Designing a minibinder for a Bacillota VRR-NUC domain protein

The binder covers a helical surface of a VRR-NUC domain protein from Bacillota, where alanines and leucines lie among charged side chains from both ends of the sequence. Every structure and every effect on binding described here comes from computation, not from experiment.

Target sequence: MPRVKESEIEARLVRGVKALGGVAYKFVSPGNVGVPDRVVVLPGGRVIFVELKAEGGRLSPMQRQQLARLRRLGADACEVKSETGVARFLEECCNRLEGGDAQ

Starting binder, 86 residues: HSPKEREDERQDLKLIQQVAHRLMYMEDLLEEIKRLGKGNKRRKALQKEMAKEIKEIRPLVGKLKNKKLARKFRNFLNKEEREMNQ

Structure prediction before any mutation:
Amino acid sequence: MPRVKESEIEARLVRGVKALGGVAYKFVSPGNVGVPDRVVVLPGGRVIFVELKAEGGRLSPMQRQQLARLRRLGADACEVKSETGVARFLEECCNRLEGGDAQ
Amino acid sequence: HSPKEREDERQDLKLIQQVAHRLMYMEDLLEEIKRLGKGNKRRKALQKEMAKEIKEIRPLVGKLKNKKLARKFRNFLNKEEREMNQ
């Protein structure tokens, strides 16, 4: 059974975040190997660093270290794996939106 | 959580996966519509295709038990539908 590619997982996240009124920017930090793929900004200013993986994908040691560092500094940082992980992430994002109004 | 609540959560996750997947195609259509100038015949065909896609997504959104999420998706679809006609 073919697995959904990581590029499609990323596109699902980007489009889903847009549907919630947010943005998922590509995150690049020159000289810092393994930084998360995306920074998600939601209405209300919440920021989440996201490392995306297809089903069966694994965090590299550097990716794991970068996520741990961000979390240790108090940032929201997570791995989002597979289409199920994206769906769960979007639901959690929606649940954290203030007021529930569709402004 | 009760067995009913767990089943609702699982059903919603499947629906969210379907919606997120279809939003990819819908957004691709919108990008091409915006690229084409008004009055272009191909643009009108893409607008019809996008309207059809939105019509097929709405029932999936309507099945969501998470009503806050359903409202966010519905409002987004309404906004995108207006945008494609500009």
């Amino acid at each position: 059974m073919p697995r959904v590619k990581e590029s499609e997982i990323e596109a699902r996240l980007v489009r889903g975040v847009k549907a919630l009124g947010g943005v998922a920017y590509k995150f690049v930090s020159p000289g810092n190997v393994g930084v998360p793929d995306r920074v998600v900004v939601l209405p209300g200013g919440r920021v989440i660093f996201v490392e995306l993986k297809a089903e069966g994908g694994r965090l590299s040691p550097m990716q794991r270290q970068q996520l741990a560092r961000l979390r240790r500094l108090g940032a929201d940082a997570c791995e989002v794996k597979s289409e199920t992980g994206v769906a769960r992430f979007l639901e959690e994002c929606c649940n954290r939106l203030e007021g529930g109004d569709a402004q | 959580h009760s067995p009913k609540e767990r089943e609702d959560e699982r059903q919603d996750l499947k629906l969210i996966q379907q919606v997120a997947h279809r939003l990819m195609y819908m957004e691709d259509l919108l990008e091409e519509i915006k690229r084409l100038g008004k009055g272009n015949k191909r643009r009108k065909a893409l607008q019809k295709e996008m309207a059809k896609e939105i019509k097929e997504i709405r029932p999936l959104v309507g099945k969501l038990k998470n009503k806050k999420l359903a409202r966010k998706f519905r409002n987004f679809l309404n906004k995108e539908e207006r945008e494609m006609n500009q």

Binder helix 1 runs from target Glu91, past Ala87 and Thr84, to Arg12 and Arg15. Binder helix 3 covers target Lys18, Ala19, Leu20, Cys94 and Leu97. Each trial changes the best binder so far, called the parent sequence.

How does p.Phe76Val, in helix 3, bind compared with the parent sequence? It is predicted to bind far more weakly. Phe76 rests against target Lys18 and Ala19, and with valine the binder cannot be placed reliably. The short branch probably cannot cover the surface that the ring does.

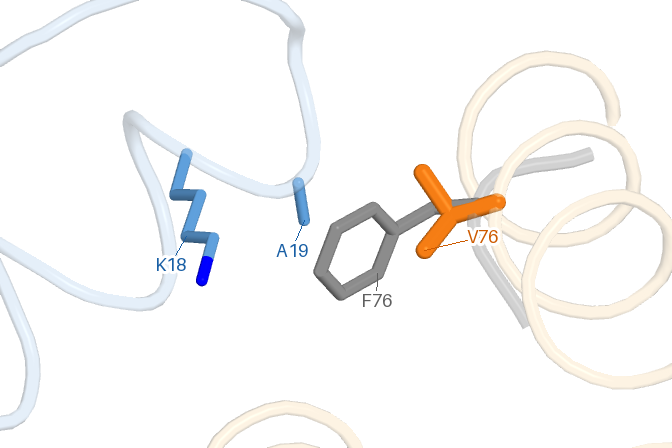
The p.Phe76Val change, old side chain gray and new one orange, with target Lys18 and Ala19 in blue. The close-ups each come from a single predicted structure, whose polar contacts are dashed; the discussion ignores those that don't recur across predictions.

What does p.Leu13Gln, in helix 1, do to recognition of the target? Predicted recognition is essentially the same. Glutamine keeps leucine's packing against target Ala87 and Arg88, adding hydrogen bonds to the Arg88 backbone and to Glu91. These may only repay the cost of taking an amide out of water. Leu13 stays.

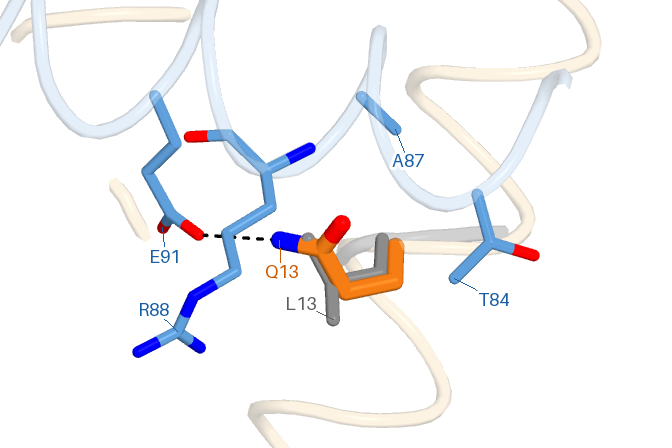
The p.Leu13Gln change beside target Thr84, Ala87, Arg88 and Glu91.

If we swap in p.Gln17Tyr, in helix 1, does the binder hold on differently? Yes, its modelled hold is far weaker. Gln17 lies against target Glu83 and Thr84, hydrogen bonding to the latter. Tyrosine instead packs and hydrogen bonds with target Arg12 and Glu83, while binder Lys68 loses its bond to the target Cys94 backbone. The bulky ring may shift the binder.

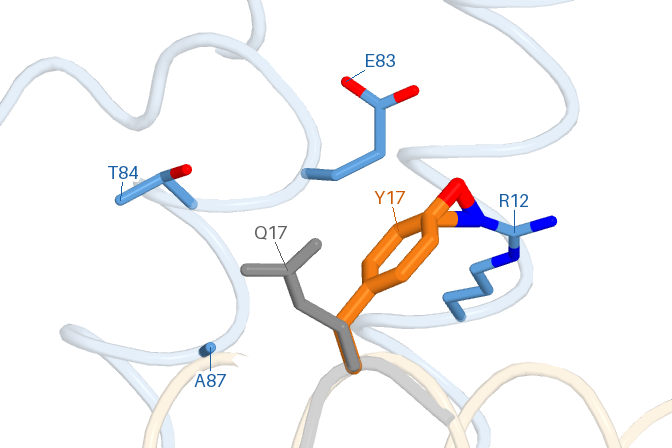
The p.Gln17Tyr change with target Arg12, Glu83, Thr84 and Ala87.

Would p.Phe73Trp, in helix 3, outcompete the parent sequence? No, it is expected to lose by a wide margin. Phe73 sits against target Ala19, and the tryptophan variant finds no convincing binding position. The larger ring may not fit so close to the target helix.

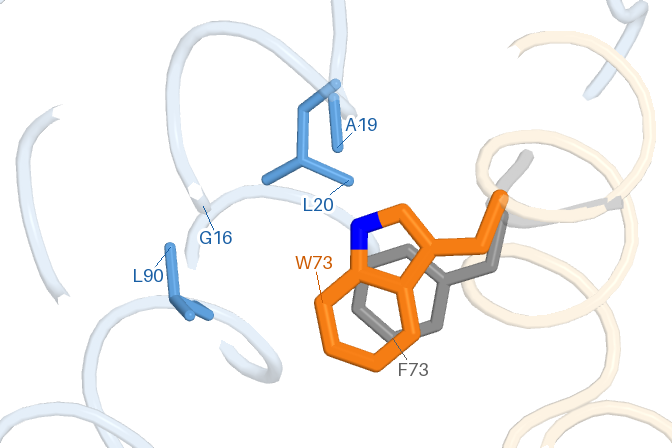
The p.Phe73Trp variant laid onto the earlier pose, with target Gly16, Ala19, Leu20 and Leu90.

How does binding compare after p.His21Lys, in helix 1? It is predicted to be tighter, and this variant becomes the parent sequence. Histidine hydrogen bonds to target Glu8 and Arg12. Lysine loses both bonds and still leans on Arg12, bringing like charges together. These contacts do not explain the gain.

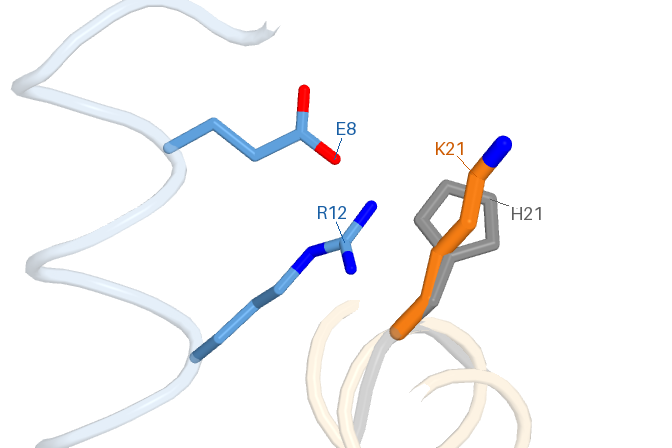
The p.His21Lys change beside target Glu8 and Arg12.

How does p.Glu9Arg, early in helix 1, affect recognition? Computed recognition improves, and the change is carried forward. Glu9 makes no lasting contact in the parent sequence, whereas arginine packs against target Glu91 and forms a salt bridge with it. Binder Asp12 also ceases to sit near that acid. Better charge pairing seems to outweigh the nearness of Arg9 to target Arg88.

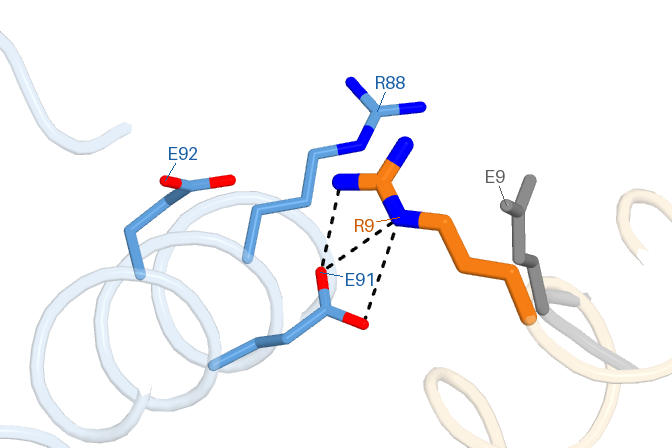
The p.Glu9Arg change with target Arg88, Glu91 and Glu92.

With p.Ile16Met in helix 1 and p.Lys68Leu in helix 3, does the grip change? Yes, the predicted grip is much weaker. Methionine keeps isoleucine's contacts with target Ala87 and Leu90. Leucine gives up lysine's hydrogen bond to the target Cys94 backbone, its salt bridge with Glu98 and its packing against Leu97. Those losses could be responsible, but neither change is tested alone.

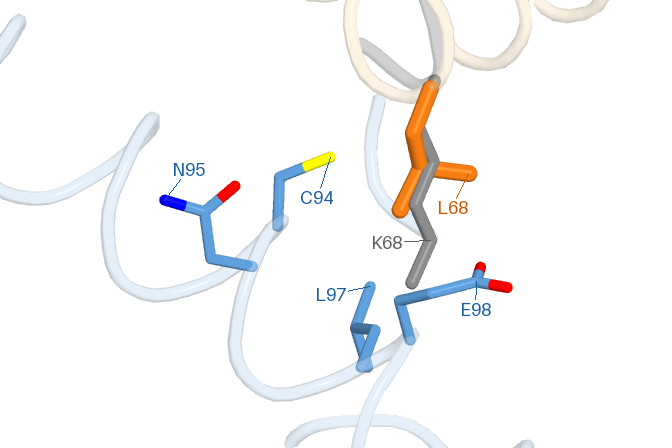
The p.Lys68Leu change with target Cys94, Asn95, Leu97 and Glu98.

Would p.Ala20Val with p.Lys21Ser, both in helix 1, beat the parent sequence to the target? Plausibly not; they are evenly matched in the prediction, and neither change is kept. Valine presses on target Arg12, which alanine only grazes, while serine largely gives up lysine's contact with it. The effects may cancel.

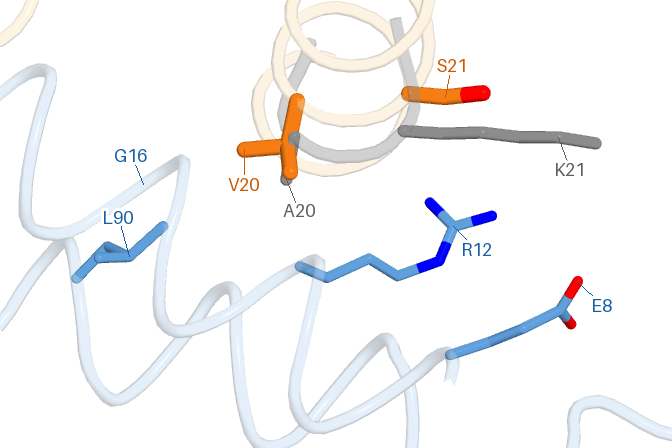
The p.Ala20Val and p.Lys21Ser changes with target Glu8, Arg12, Gly16 and Leu90.

How does a variant with p.Lys68Asn and p.Lys72Arg, both in helix 3, bind? It is predicted to bind much like the parent sequence, which stays. Asparagine loses the bond to the target Cys94 backbone and the salt bridge with Glu98. Arg72 preserves packing against target Leu20 and Leu97, and both it and binder Arg71 now pair with target Glu98, perhaps compensating.

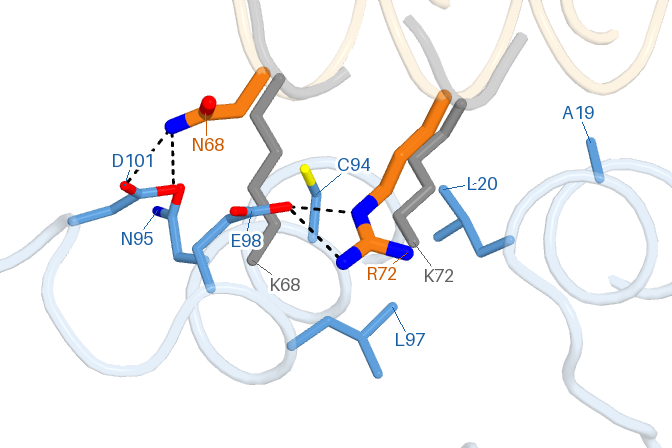
The p.Lys68Asn and p.Lys72Arg changes with target Leu20, Cys94, Leu97 and Glu98.

What happens to recognition with p.Arg9Tyr and p.Lys21Met, in helix 1? Predicted recognition suffers badly. In the parent sequence, Arg9 pairs with target Glu91 and Lys21 lies against target Arg12. The variant lacks both positive charges and yields no dependable complex, so the loss cannot be traced to either change.

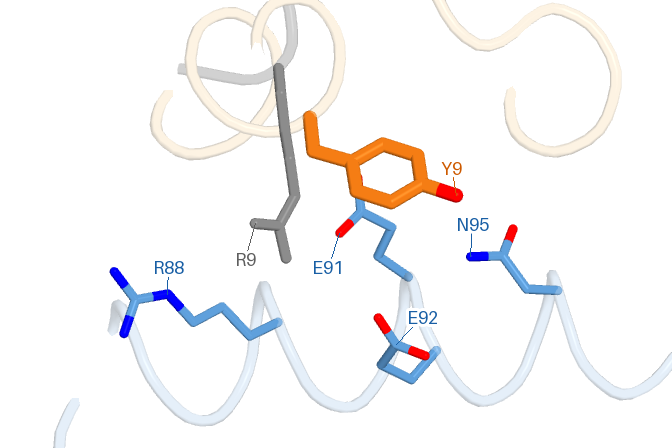
The p.Arg9Tyr change laid onto the earlier pose, with target Arg88, Glu91, Glu92 and Asn95.

If we swap in p.Gln17Glu and p.Met24Val, in helix 1, is the hold any different? Yes, the binder is predicted to hold on better, and both changes join the parent sequence. Glu17 keeps the hydrogen bond to target Thr84, despite the like charge of nearby Glu83. Met24 touches target Glu8 and Ala11, whereas valine fits against Ala11, Arg12 and Arg15. Binder Glu80 also gains a salt bridge with target Lys18. Compact packing may help, though the credit belongs to the pair.

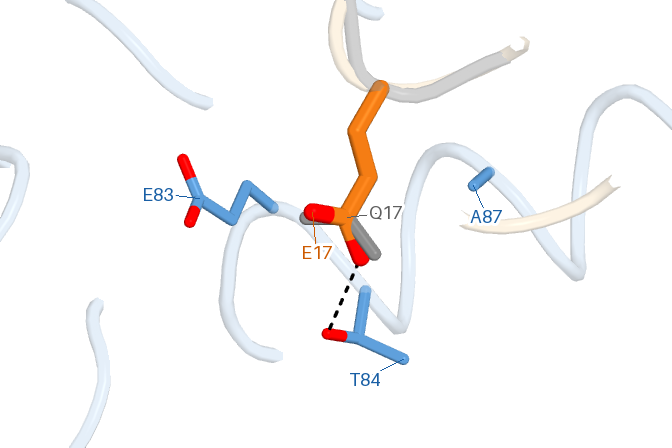
The p.Gln17Glu change beside target Glu83, Thr84 and Ala87.

Would p.Asp28Glu, in helix 1, outcompete this parent sequence? Probably not; the modelled binders look evenly matched, and Asp28 stays. The longer acid loses aspartate's salt bridge with target Arg15, and the bridge from binder Glu80 to target Lys18 also disappears. Neither seems essential, perhaps because water competes well for such charges.

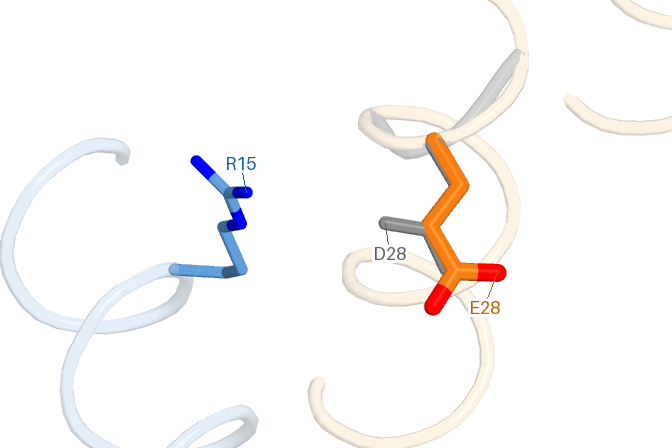
The p.Asp28Glu change beside target Arg15.

How tightly does p.Arg9His, in helix 1, bind? Predicted binding is about the same, so Arg9 remains. Histidine replaces the salt bridge to target Glu91 with a hydrogen bond, suggesting that a polar partner can serve here without a full positive charge.

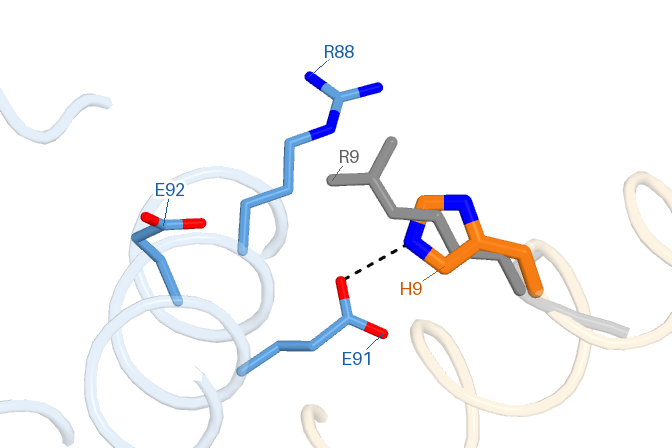
The p.Arg9His change with target Arg88, Glu91 and Glu92.

Does p.Lys72Ile, in helix 3, alter recognition? Computed recognition looks essentially unchanged, and Lys72 is retained. Lysine lies along target Leu20 and Leu97, while isoleucine reaches only Leu20. The hydrocarbon part of this side chain may matter more than its charge.

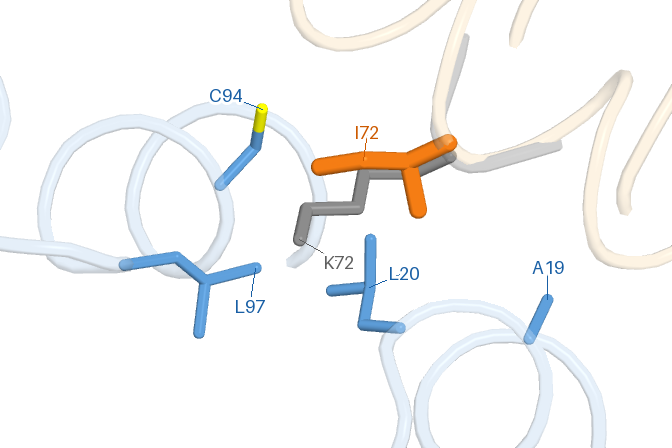
The p.Lys72Ile change with target Ala19, Leu20, Cys94 and Leu97.

With p.Val24Ile, in helix 1, does the binder hold on differently? Not really; the predicted hold is as before, and Val24 stays. Isoleucine keeps contact with target Ala11 and Arg12 but leaves Arg15, which binder Leu23 now touches. The site appears to tolerate an extra carbon.

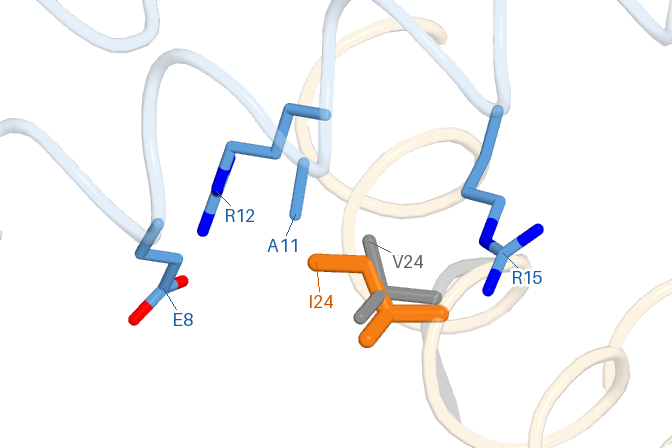
The p.Val24Ile change with target Glu8, Ala11, Arg12 and Arg15.

Would p.Lys72Tyr, in helix 3, outcompete the parent sequence? No, it is expected to lose heavily. No trustworthy arrangement emerges to show what replaces lysine's contacts with target Leu20 and Leu97. Since isoleucine is tolerated, the broad, rigid ring is a likelier cause than the lost charge.

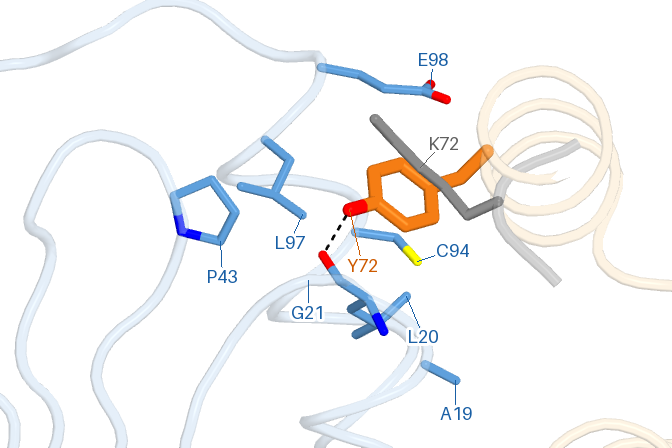
The p.Lys72Tyr variant laid onto the earlier pose, with target Ala19, Leu20, Cys94, Leu97 and Glu98.

How does p.Val24Glu, in helix 1, bind compared with the parent sequence? It is predicted to bind far more weakly. Glutamate still touches target Ala11 and Arg12, even forming a salt bridge with Arg12, but loses Arg15. Binder Ala20 also comes away from target Arg12. Burying a charge beside target Ala11 may cost more than the bridge returns.

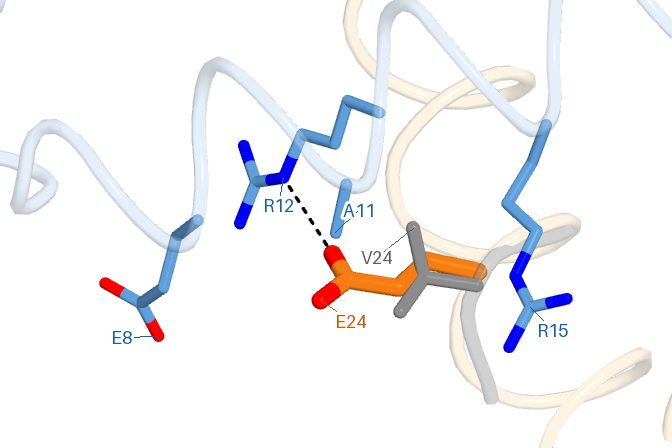
The p.Val24Glu change with target Glu8, Ala11, Arg12 and Arg15.

The best design overall carries p.Glu9Arg, p.Gln17Glu, p.His21Lys and p.Met24Val, and is predicted to bind far better than the start.

Final sequence: HSPKEREDRRQDLKLIEQVAKRLVYMEDLLEEIKRLGKGNKRRKALQKEMAKEIKEIRPLVGKLKNKKLARKFRNFLNKEEREMNQ

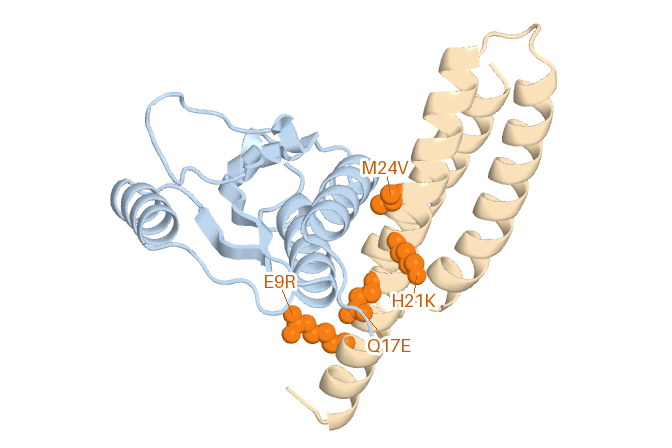
The final complex, target pale blue and binder pale orange, with side chains that differ from the start as orange spheres.

Along binder helix 1, the predictions favor arginine or histidine at position 9 to meet target Glu91, glutamate or glutamine at 17 to hydrogen bond with target Thr84, and valine or isoleucine at 24 against target Ala11. Lysine is preferred to histidine at 21, for unclear reasons. Binder Leu13 and Ile16 cover target Ala87, with glutamine also accepted at 13.

Along helix 3, they favor phenylalanines at 73 and 76 over target Ala19, a nonaromatic side chain at 72 against target Leu20, and probably a positive partner for target Glu98, such as binder Lys68. They argue against tyrosine at 17 or 72, tryptophan at 73, valine at 76 and an acid at 24. On this surface, an added hydrogen bond or salt bridge is not enough to improve predicted binding when the side chain fits its surroundings poorly.